Q: The target is an SH3b domain-containing protein from Paracoccaceae: MRPHFAALLALMIATGCSAGSGAVVKGAGPDDLLKLREGPGLDRKIIIGLPDGTRLTRQNCVTTNGKVWCKVFLTDKPGVSGYVSADYLAHR

The starting nanobody, numbered sequentially, is: QVQLVESGGALVQPGGSLRLSCAASGFDIGRYYMRWYRQAPGKEREWVAGMLGLIDKTSYEDSVKGRFTISRDDARNTVYLQMNSLKPEDTAVYYCNVFVDEIYWGQGTQVTVSS

Computed backbone of the complex, before any changes:
Amino acid sequence: MRPHFAALLALMIATGCSAGSGAVVKGAGPDDLLKLREGPGLDRKIIIGLPDGTRLTRQNCVTTNGKVWCKVFLTDKPGVSGYVSADYLAHR
Amino acid sequence: QVQLVESGGALVQPGGSLRLSCAASGFDIGRYYMRWYRQAPGKEREWVAGMLGLIDKTSYEDSVKGRFTISRDDARNTVYLQMNSLKPEDTAVYYCNVFVDEIYWGQGTQVTVSS
């Protein structure tokens, strides 16, 4: 009589990305703001405008309609997150 | 509805100090990038200072660094510009502005620095 205990390897789905590259908003200029949006694309709702020098933690990027959009969160307030145009991100 | 009302503009002597106020309604100043601009006679409007309250980030145009300080009072929903060591070249109409769903401007307040 052999006990069979199959160890079920639970597939862990990572629901948060804590690791990312440091970025900073650059190239918007003093008269403009980088828009943080709910999704990738210019048609997506704006959450907030971010000035040059804002520190962001960049996560994954996607290409939508020929433009690169990166998911980011504010490094100093990680609960604020969304998508930005990669054109205005610099590595820090 | 979003409204911005500047006040506190005055005639002051060189080396004097002045505090401007931007009273806001229709949004929470602590969640948006608040900016001060100025426009001297015959010149284009130029950015002076900004504050993103979410992360306590302040930024200043180089010619005002160390002399001007942007601050806020969340209870009064009001942004301030403390201007010290005023010079004649600081003479301008000062405006506050914010982007919420679009750009909103106040009516402006006149600062004149003259002996």

A: All structures and effects here are predictions, with no measurements behind them.

Q: The first trial changes nanobody Arg31 to Asn in CDR1 and Ile55 to Val in CDR2. Arg31 grazes target Ile48, and Ile55 rests on target Asp76. A help, a hindrance, or neither?

A: A large predicted hindrance. No reliable complex emerges, and this trial alone cannot assign blame.

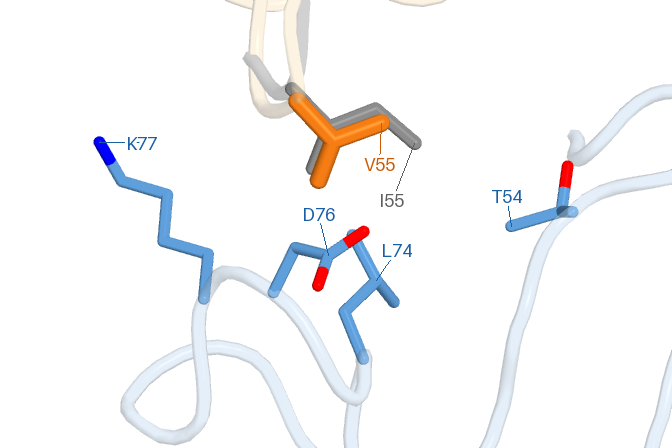
Ile55 to Val near target Leu74 and Asp76, with the old side chain gray, the new orange and target residues blue. These views use one predicted model apiece and draw its polar contacts as dashes; the text goes by what most predictions agree on, which may be fewer bonds.

Q: What is expected from Tyr33 to His in CDR1? The tyrosine lies against target Leu33 and Pro51.

A: Binding is likely much impaired, with no dependable pose. A smaller, more polar ring may cover those nonpolar residues poorly.

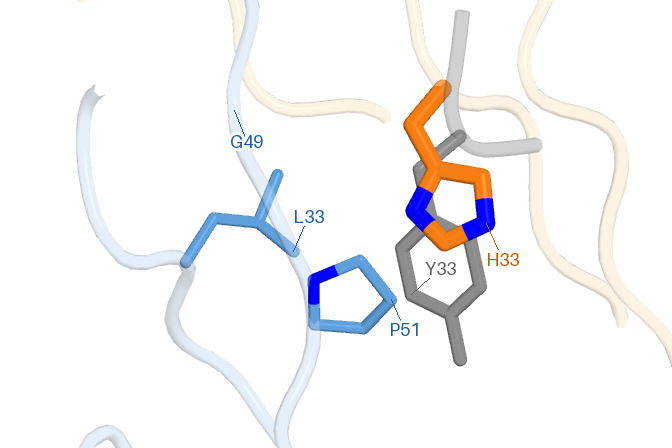
Tyr33 to His beside target Leu33 and Pro51.

Q: Arg35 in CDR1 brushes the target loop from Pro30 to Leu33. Is Arg35 to Tyr harmful or helpful?

A: Very harmful, as modelled, leaving the docking uncertain. That loop carries target Asp31 and Asp32, so it may favor a positive charge.

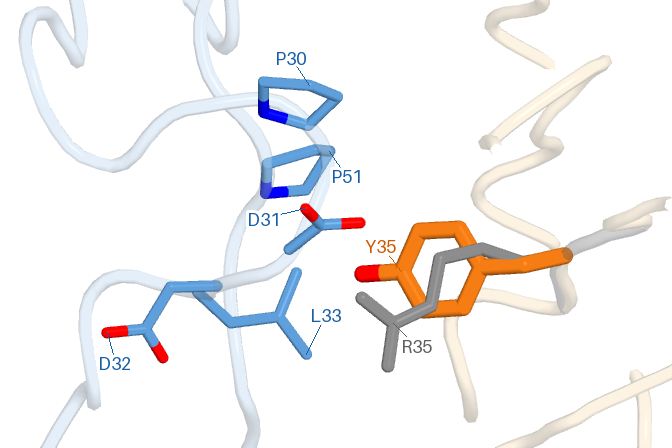
Arg35 to Tyr, overlaid on the baseline pose by target Pro30 to Leu33.

Q: Might Leu52 to Tyr with Ile55 to Arg bind more poorly? In CDR2, Leu52 skims target Ile48, Leu50, Pro51 and Thr54, while Ile55 meets target Asp76.

A: Yes, far poorer binding is expected, without a credible pose. Either larger side chain could crowd the interface.

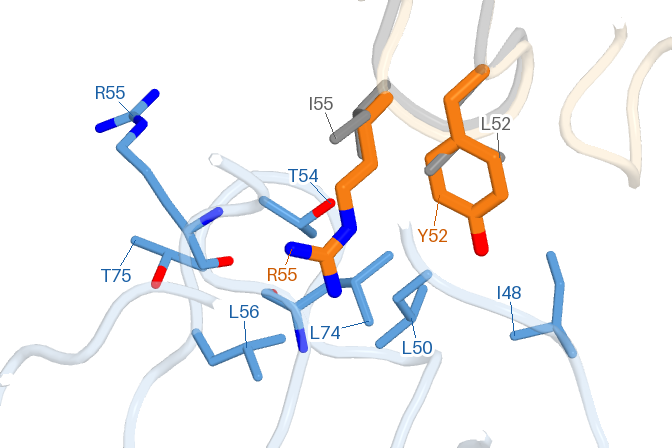
Leu52 to Tyr and Ile55 to Arg, overlaid on the baseline pose near target Ile48, Leu50 and Leu74.

Q: Leu54 in CDR2 lightly touches target Ile48 and Lys77. Does Leu54 to Glu lose affinity?

A: Yes, predicted affinity drops sharply, and no clear pose remains. Despite the nearby lysine, this spot may need nonpolar surface.

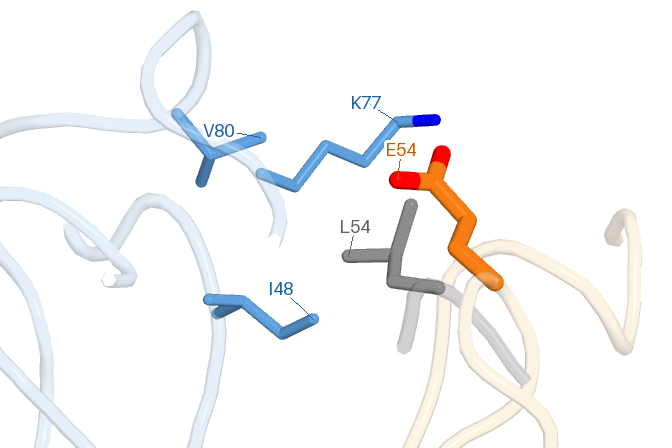
Leu54 to Glu, overlaid on the baseline pose near target Ile48 and Lys77.

Q: What is your verdict on Arg35 to Leu, by the target's Pro30 loop, with Ile55 to Phe, against target Asp76?

A: A major hindrance in the predictions, with no trustworthy complex. Lost charge or added bulk could be responsible.

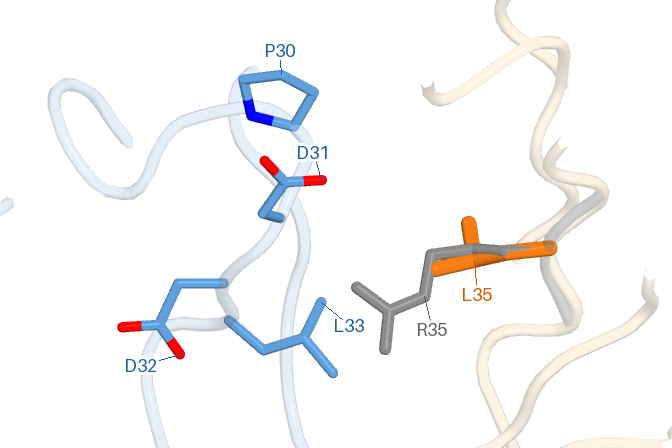
Arg35 to Leu, overlaid on the baseline pose by target Pro30 to Leu33.

Q: Report the expected outcome of Ile55 to Val alone, at the contact with target Asp76.

A: Likely improved, and this becomes the baseline. Valine keeps the contact, perhaps fitting more easily with one carbon fewer. That casts suspicion on Asn31, or the pairing, in the first trial.

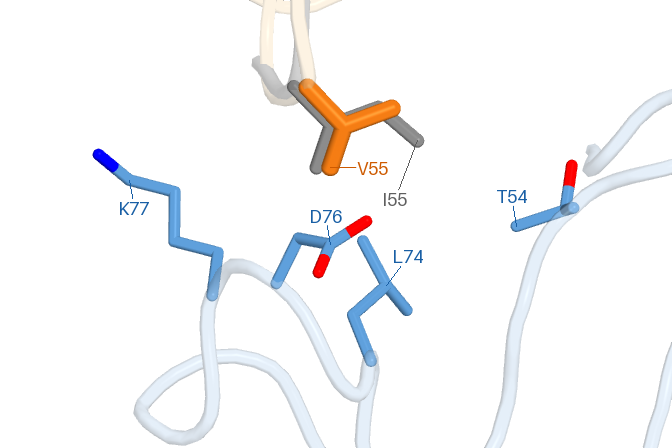
Ile55 to Val near target Leu74, Asp76 and Lys77.

Q: Is Arg31 to Ile with Lys57 to Leu harmful or helpful? Arg31 grazes target Ile48, and Lys57 in CDR2 lies on target Gly53 and Thr54.

A: Helpful, by prediction, so both join the baseline. Those contacts persist, and nanobody Tyr32 now settles against target Ile48. Nonpolar side chains may suit these uncharged spots, though neither replacement can take individual credit.

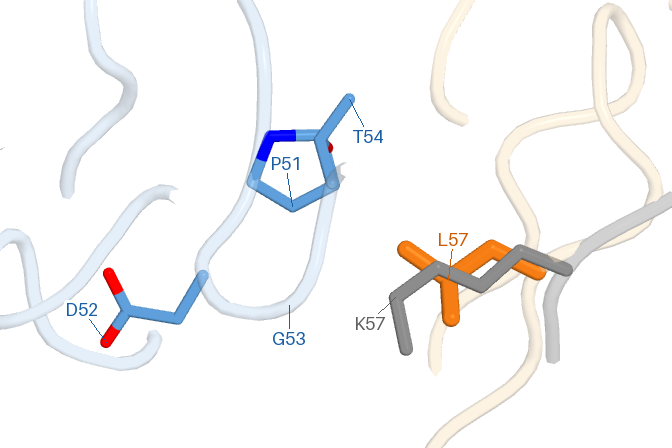
Lys57 to Leu beside target Gly53 and Thr54.

Q: Asp101 in CDR3 has no lasting target contact. Might Asp101 to Asn weaken binding?

A: No, predicted binding is similar, and the baseline stands. Asparagine also stays clear of the target, so charge here seems unimportant.

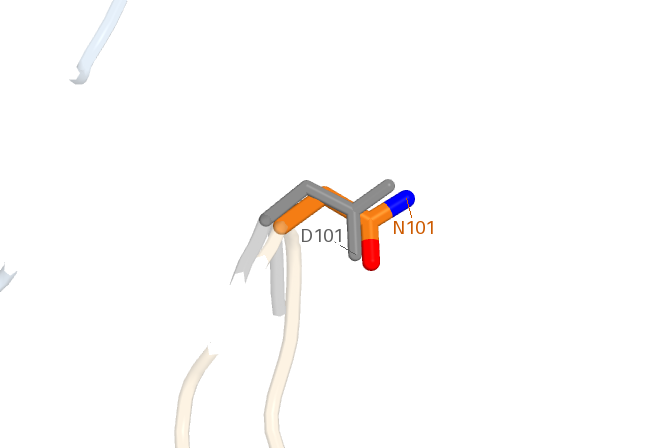
Asp101 to Asn, with no target residue close enough to draw.

Q: Phe99 in CDR3 sits against target Leu33, Lys35, Ile46 and Gly49. Does Phe99 to Tyr lose affinity?

A: Yes, modelled affinity falls. Tyrosine keeps the other contacts but loses target Gly49, perhaps because its hydroxyl shifts the ring.

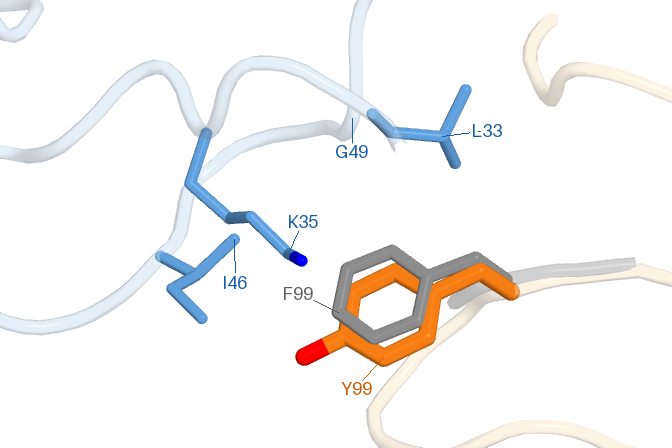
Phe99 to Tyr among target Leu33, Lys35, Ile46 and Gly49.

Q: Your verdict on Tyr32 to Gln with Arg35 to His? In CDR1, Tyr32 covers target Ile48, and Arg35 now hydrogen-bonds to the backbone of target Pro30.

A: A severe predicted hindrance, with no settled pose. Glutamine lacks the ring and histidine lacks arginine's reach; either could matter.

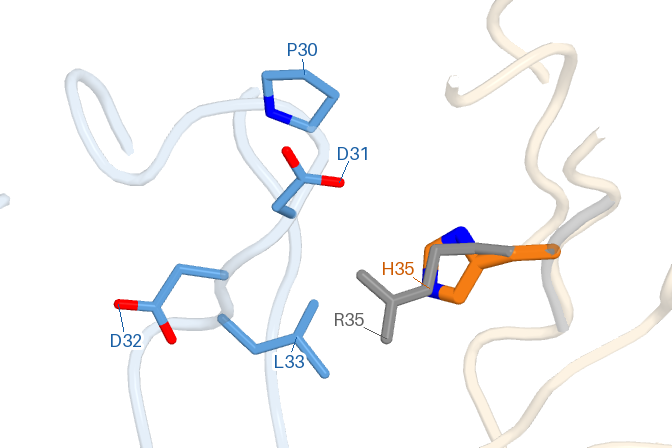
Arg35 to His, overlaid on the baseline pose by target Pro30 to Leu33.

Q: What is expected from Thr58 to Ile in CDR2 with Val100 to Ile in CDR3? Neither original residue consistently touches the target.

A: Likely improved binding, and both are carried forward. Ile100 just reaches target Ile46, while Ile58 stays out of contact. So small a difference does not clearly explain the gain.

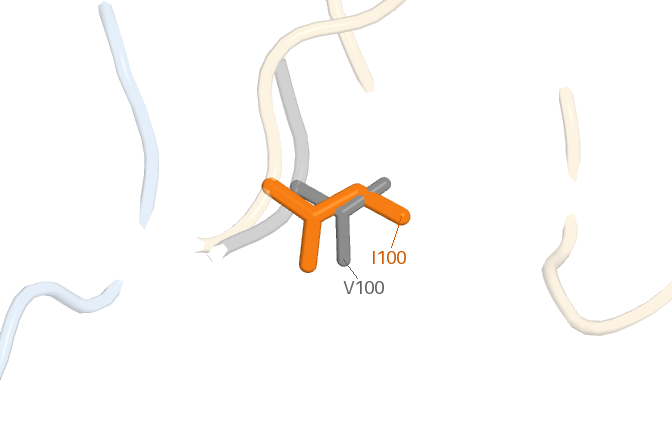
Val100 to Ile, with no target residue close enough to draw.

Q: Is Ile100 to Asn, at that light contact with target Ile46, harmful or helpful?

A: Harmful, as computed. Asparagine still grazes target Ile46, but neighboring Phe99 loses target Gly49. A nonpolar residue here may help position that ring.

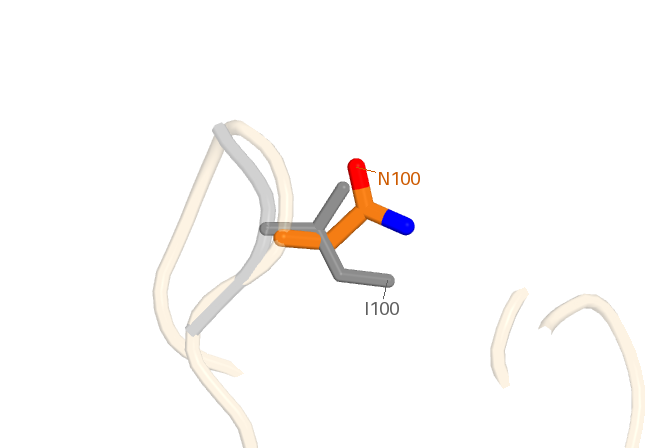
Ile100 to Asn, with no target residue close enough to draw.

Q: Leu57 rests on target Gly53 and Thr54. Might Leu57 to Tyr bind more poorly?

A: Yes, poorer binding is expected. Tyrosine keeps target Gly53, reaches target Pro51 and hydrogen-bonds to the backbone of target Asp52, but leaves target Thr54. The new bond apparently cannot make up for leucine's fit.

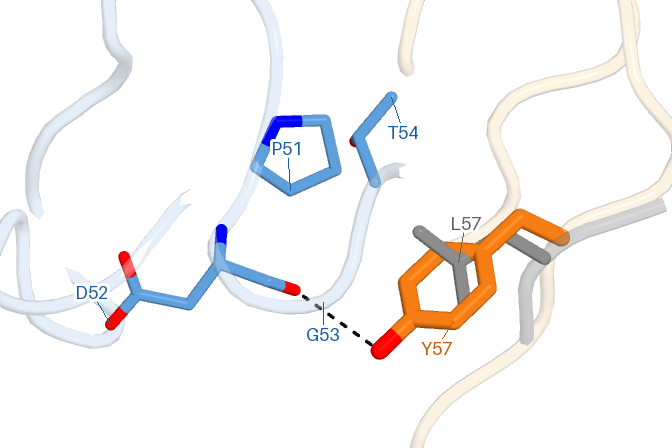
Leu57 to Tyr beside target Pro51 to Thr54.

Q: Does Tyr32 to His with Phe99 to Tyr lose affinity? Tyr32 covers target Ile48, and Phe99 meets target Leu33, Lys35, Ile46 and Gly49.

A: Yes, predicted affinity declines. His32 only brushes target Ile47 and Ile48, and Tyr99 again misses target Gly49. Since Tyr99 is unfavorable alone, histidine's share is unclear.

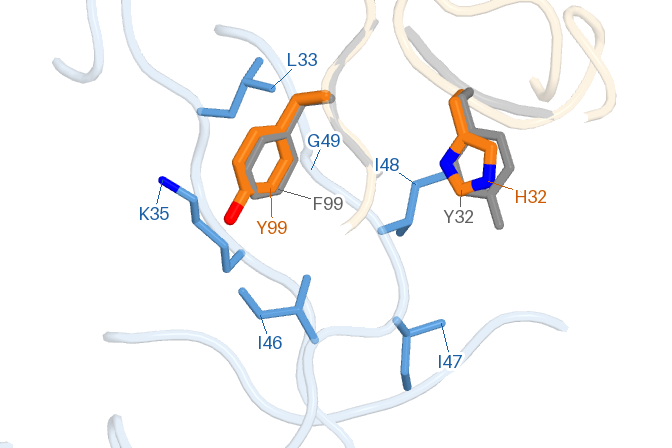
Tyr32 to His and Phe99 to Tyr near target Leu33, Lys35 and Ile46 to Gly49.

Q: Tyr32 to Trp and Val55 to Thr change the contacts with target Ile48 and Asp76, respectively. A help, a hindrance, or neither?

A: Neither, in the predictions, so the baseline stays. Both contacts survive, plausibly because tryptophan is still aromatic and threonine is shaped like valine.

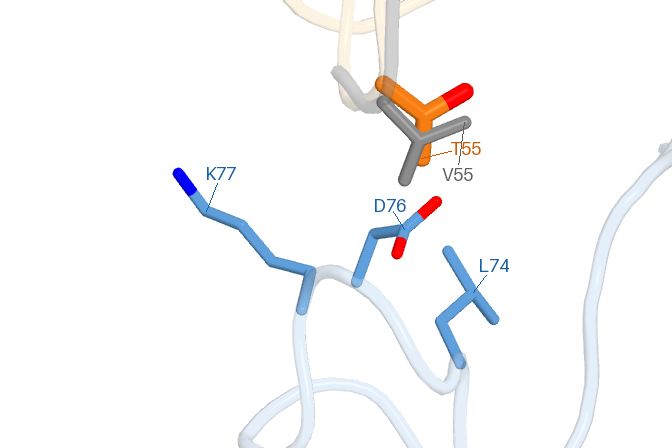
Val55 to Thr near target Leu74, Asp76 and Lys77.

Q: Report the expected outcome of Arg35 to Tyr on this baseline, where arginine hydrogen-bonds to the backbone of target Pro30.

A: Likely much impaired, again without a reliable pose. A rigid, neutral ring probably cannot stand in for the flexible, charged arginine.

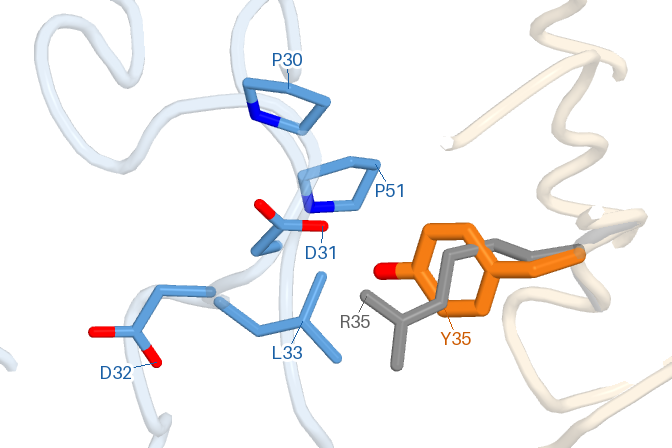
Arg35 to Tyr, overlaid on the baseline pose by target Pro30 to Leu33.

Q: Is Tyr32 to Leu with Leu54 to Asp harmful or helpful? Tyr32 lies on target Ile48, and Leu54 now presses against target Leu74 and Lys77.

A: Predicted to be very harmful, with no convincing complex. The result echoes Glu54, suggesting that an acid fits badly there, though losing the ring at 32 may contribute.

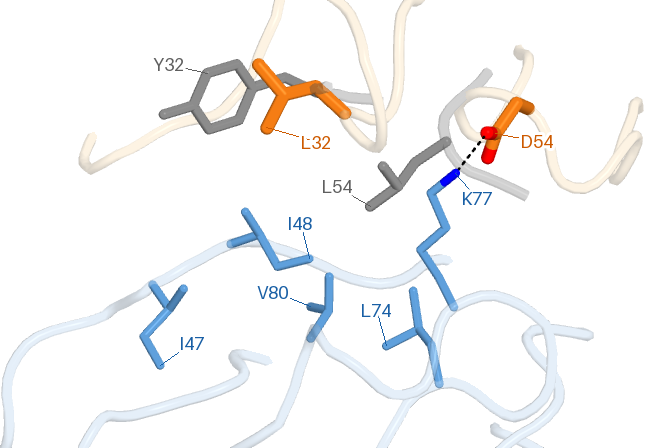
Tyr32 to Leu and Leu54 to Asp, overlaid on the baseline pose near target Ile48, Leu74 and Lys77.

Q: Which design is best overall?

A: The one carrying Arg31 to Ile, Ile55 to Val, Lys57 to Leu, Thr58 to Ile and Val100 to Ile. It is predicted to bind far better than the start, with a confidently modelled interface.

Its sequence is: QVQLVESGGALVQPGGSLRLSCAASGFDIGIYYMRWYRQAPGKEREWVAGMLGLVDLISYEDSVKGRFTISRDDARNTVYLQMNSLKPEDTAVYYCNVFIDEIYWGQGTQVTVSS

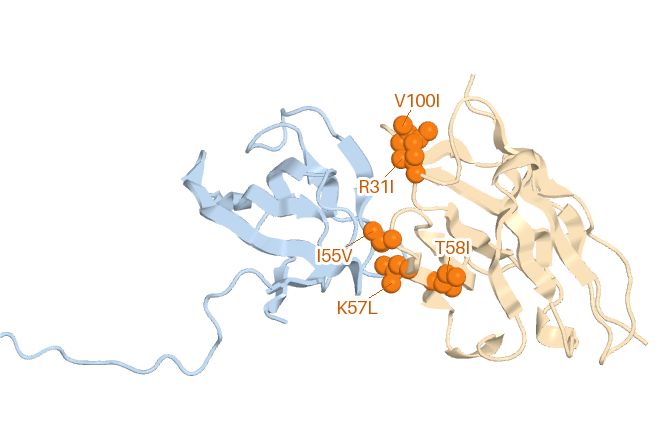
The final complex, with the target pale blue, the nanobody pale orange and changed side chains as orange spheres.

Q: What does this target want from a binder?

A: The predictions favor a largely nonpolar face with a polar anchor. That anchor is nanobody Arg35 and framework Tyr37, both hydrogen-bonded to the backbone of target Pro30. Tyr37 also bonds to target Asp31, and framework Trp47 rests on target Pro30, though neither nanobody residue is varied.

Aromatic rings are favored at three nanobody positions: tyrosine or perhaps tryptophan at 32 for target Ile48, tyrosine at 33 for target Leu33 and Pro51, and phenylalanine at 99 for target Leu33, Lys35, Ile46 and Gly49.

In CDR2, the favored design has Leu52 on target Pro51, Leu54 on target Leu74 and Lys77, a small branched residue at 55 on target Asp76, and Leu57 on target Gly53 and Thr54. Isoleucines at nanobody positions 31 and 100 suit the edges.

The predictions argue against replacing nanobody Arg35, and against histidine at 33, acids at 54, tyrosine at 57 or 99, and asparagine at 100. Bulk at 52 or 55 is also suspect, though it appears only in paired replacements.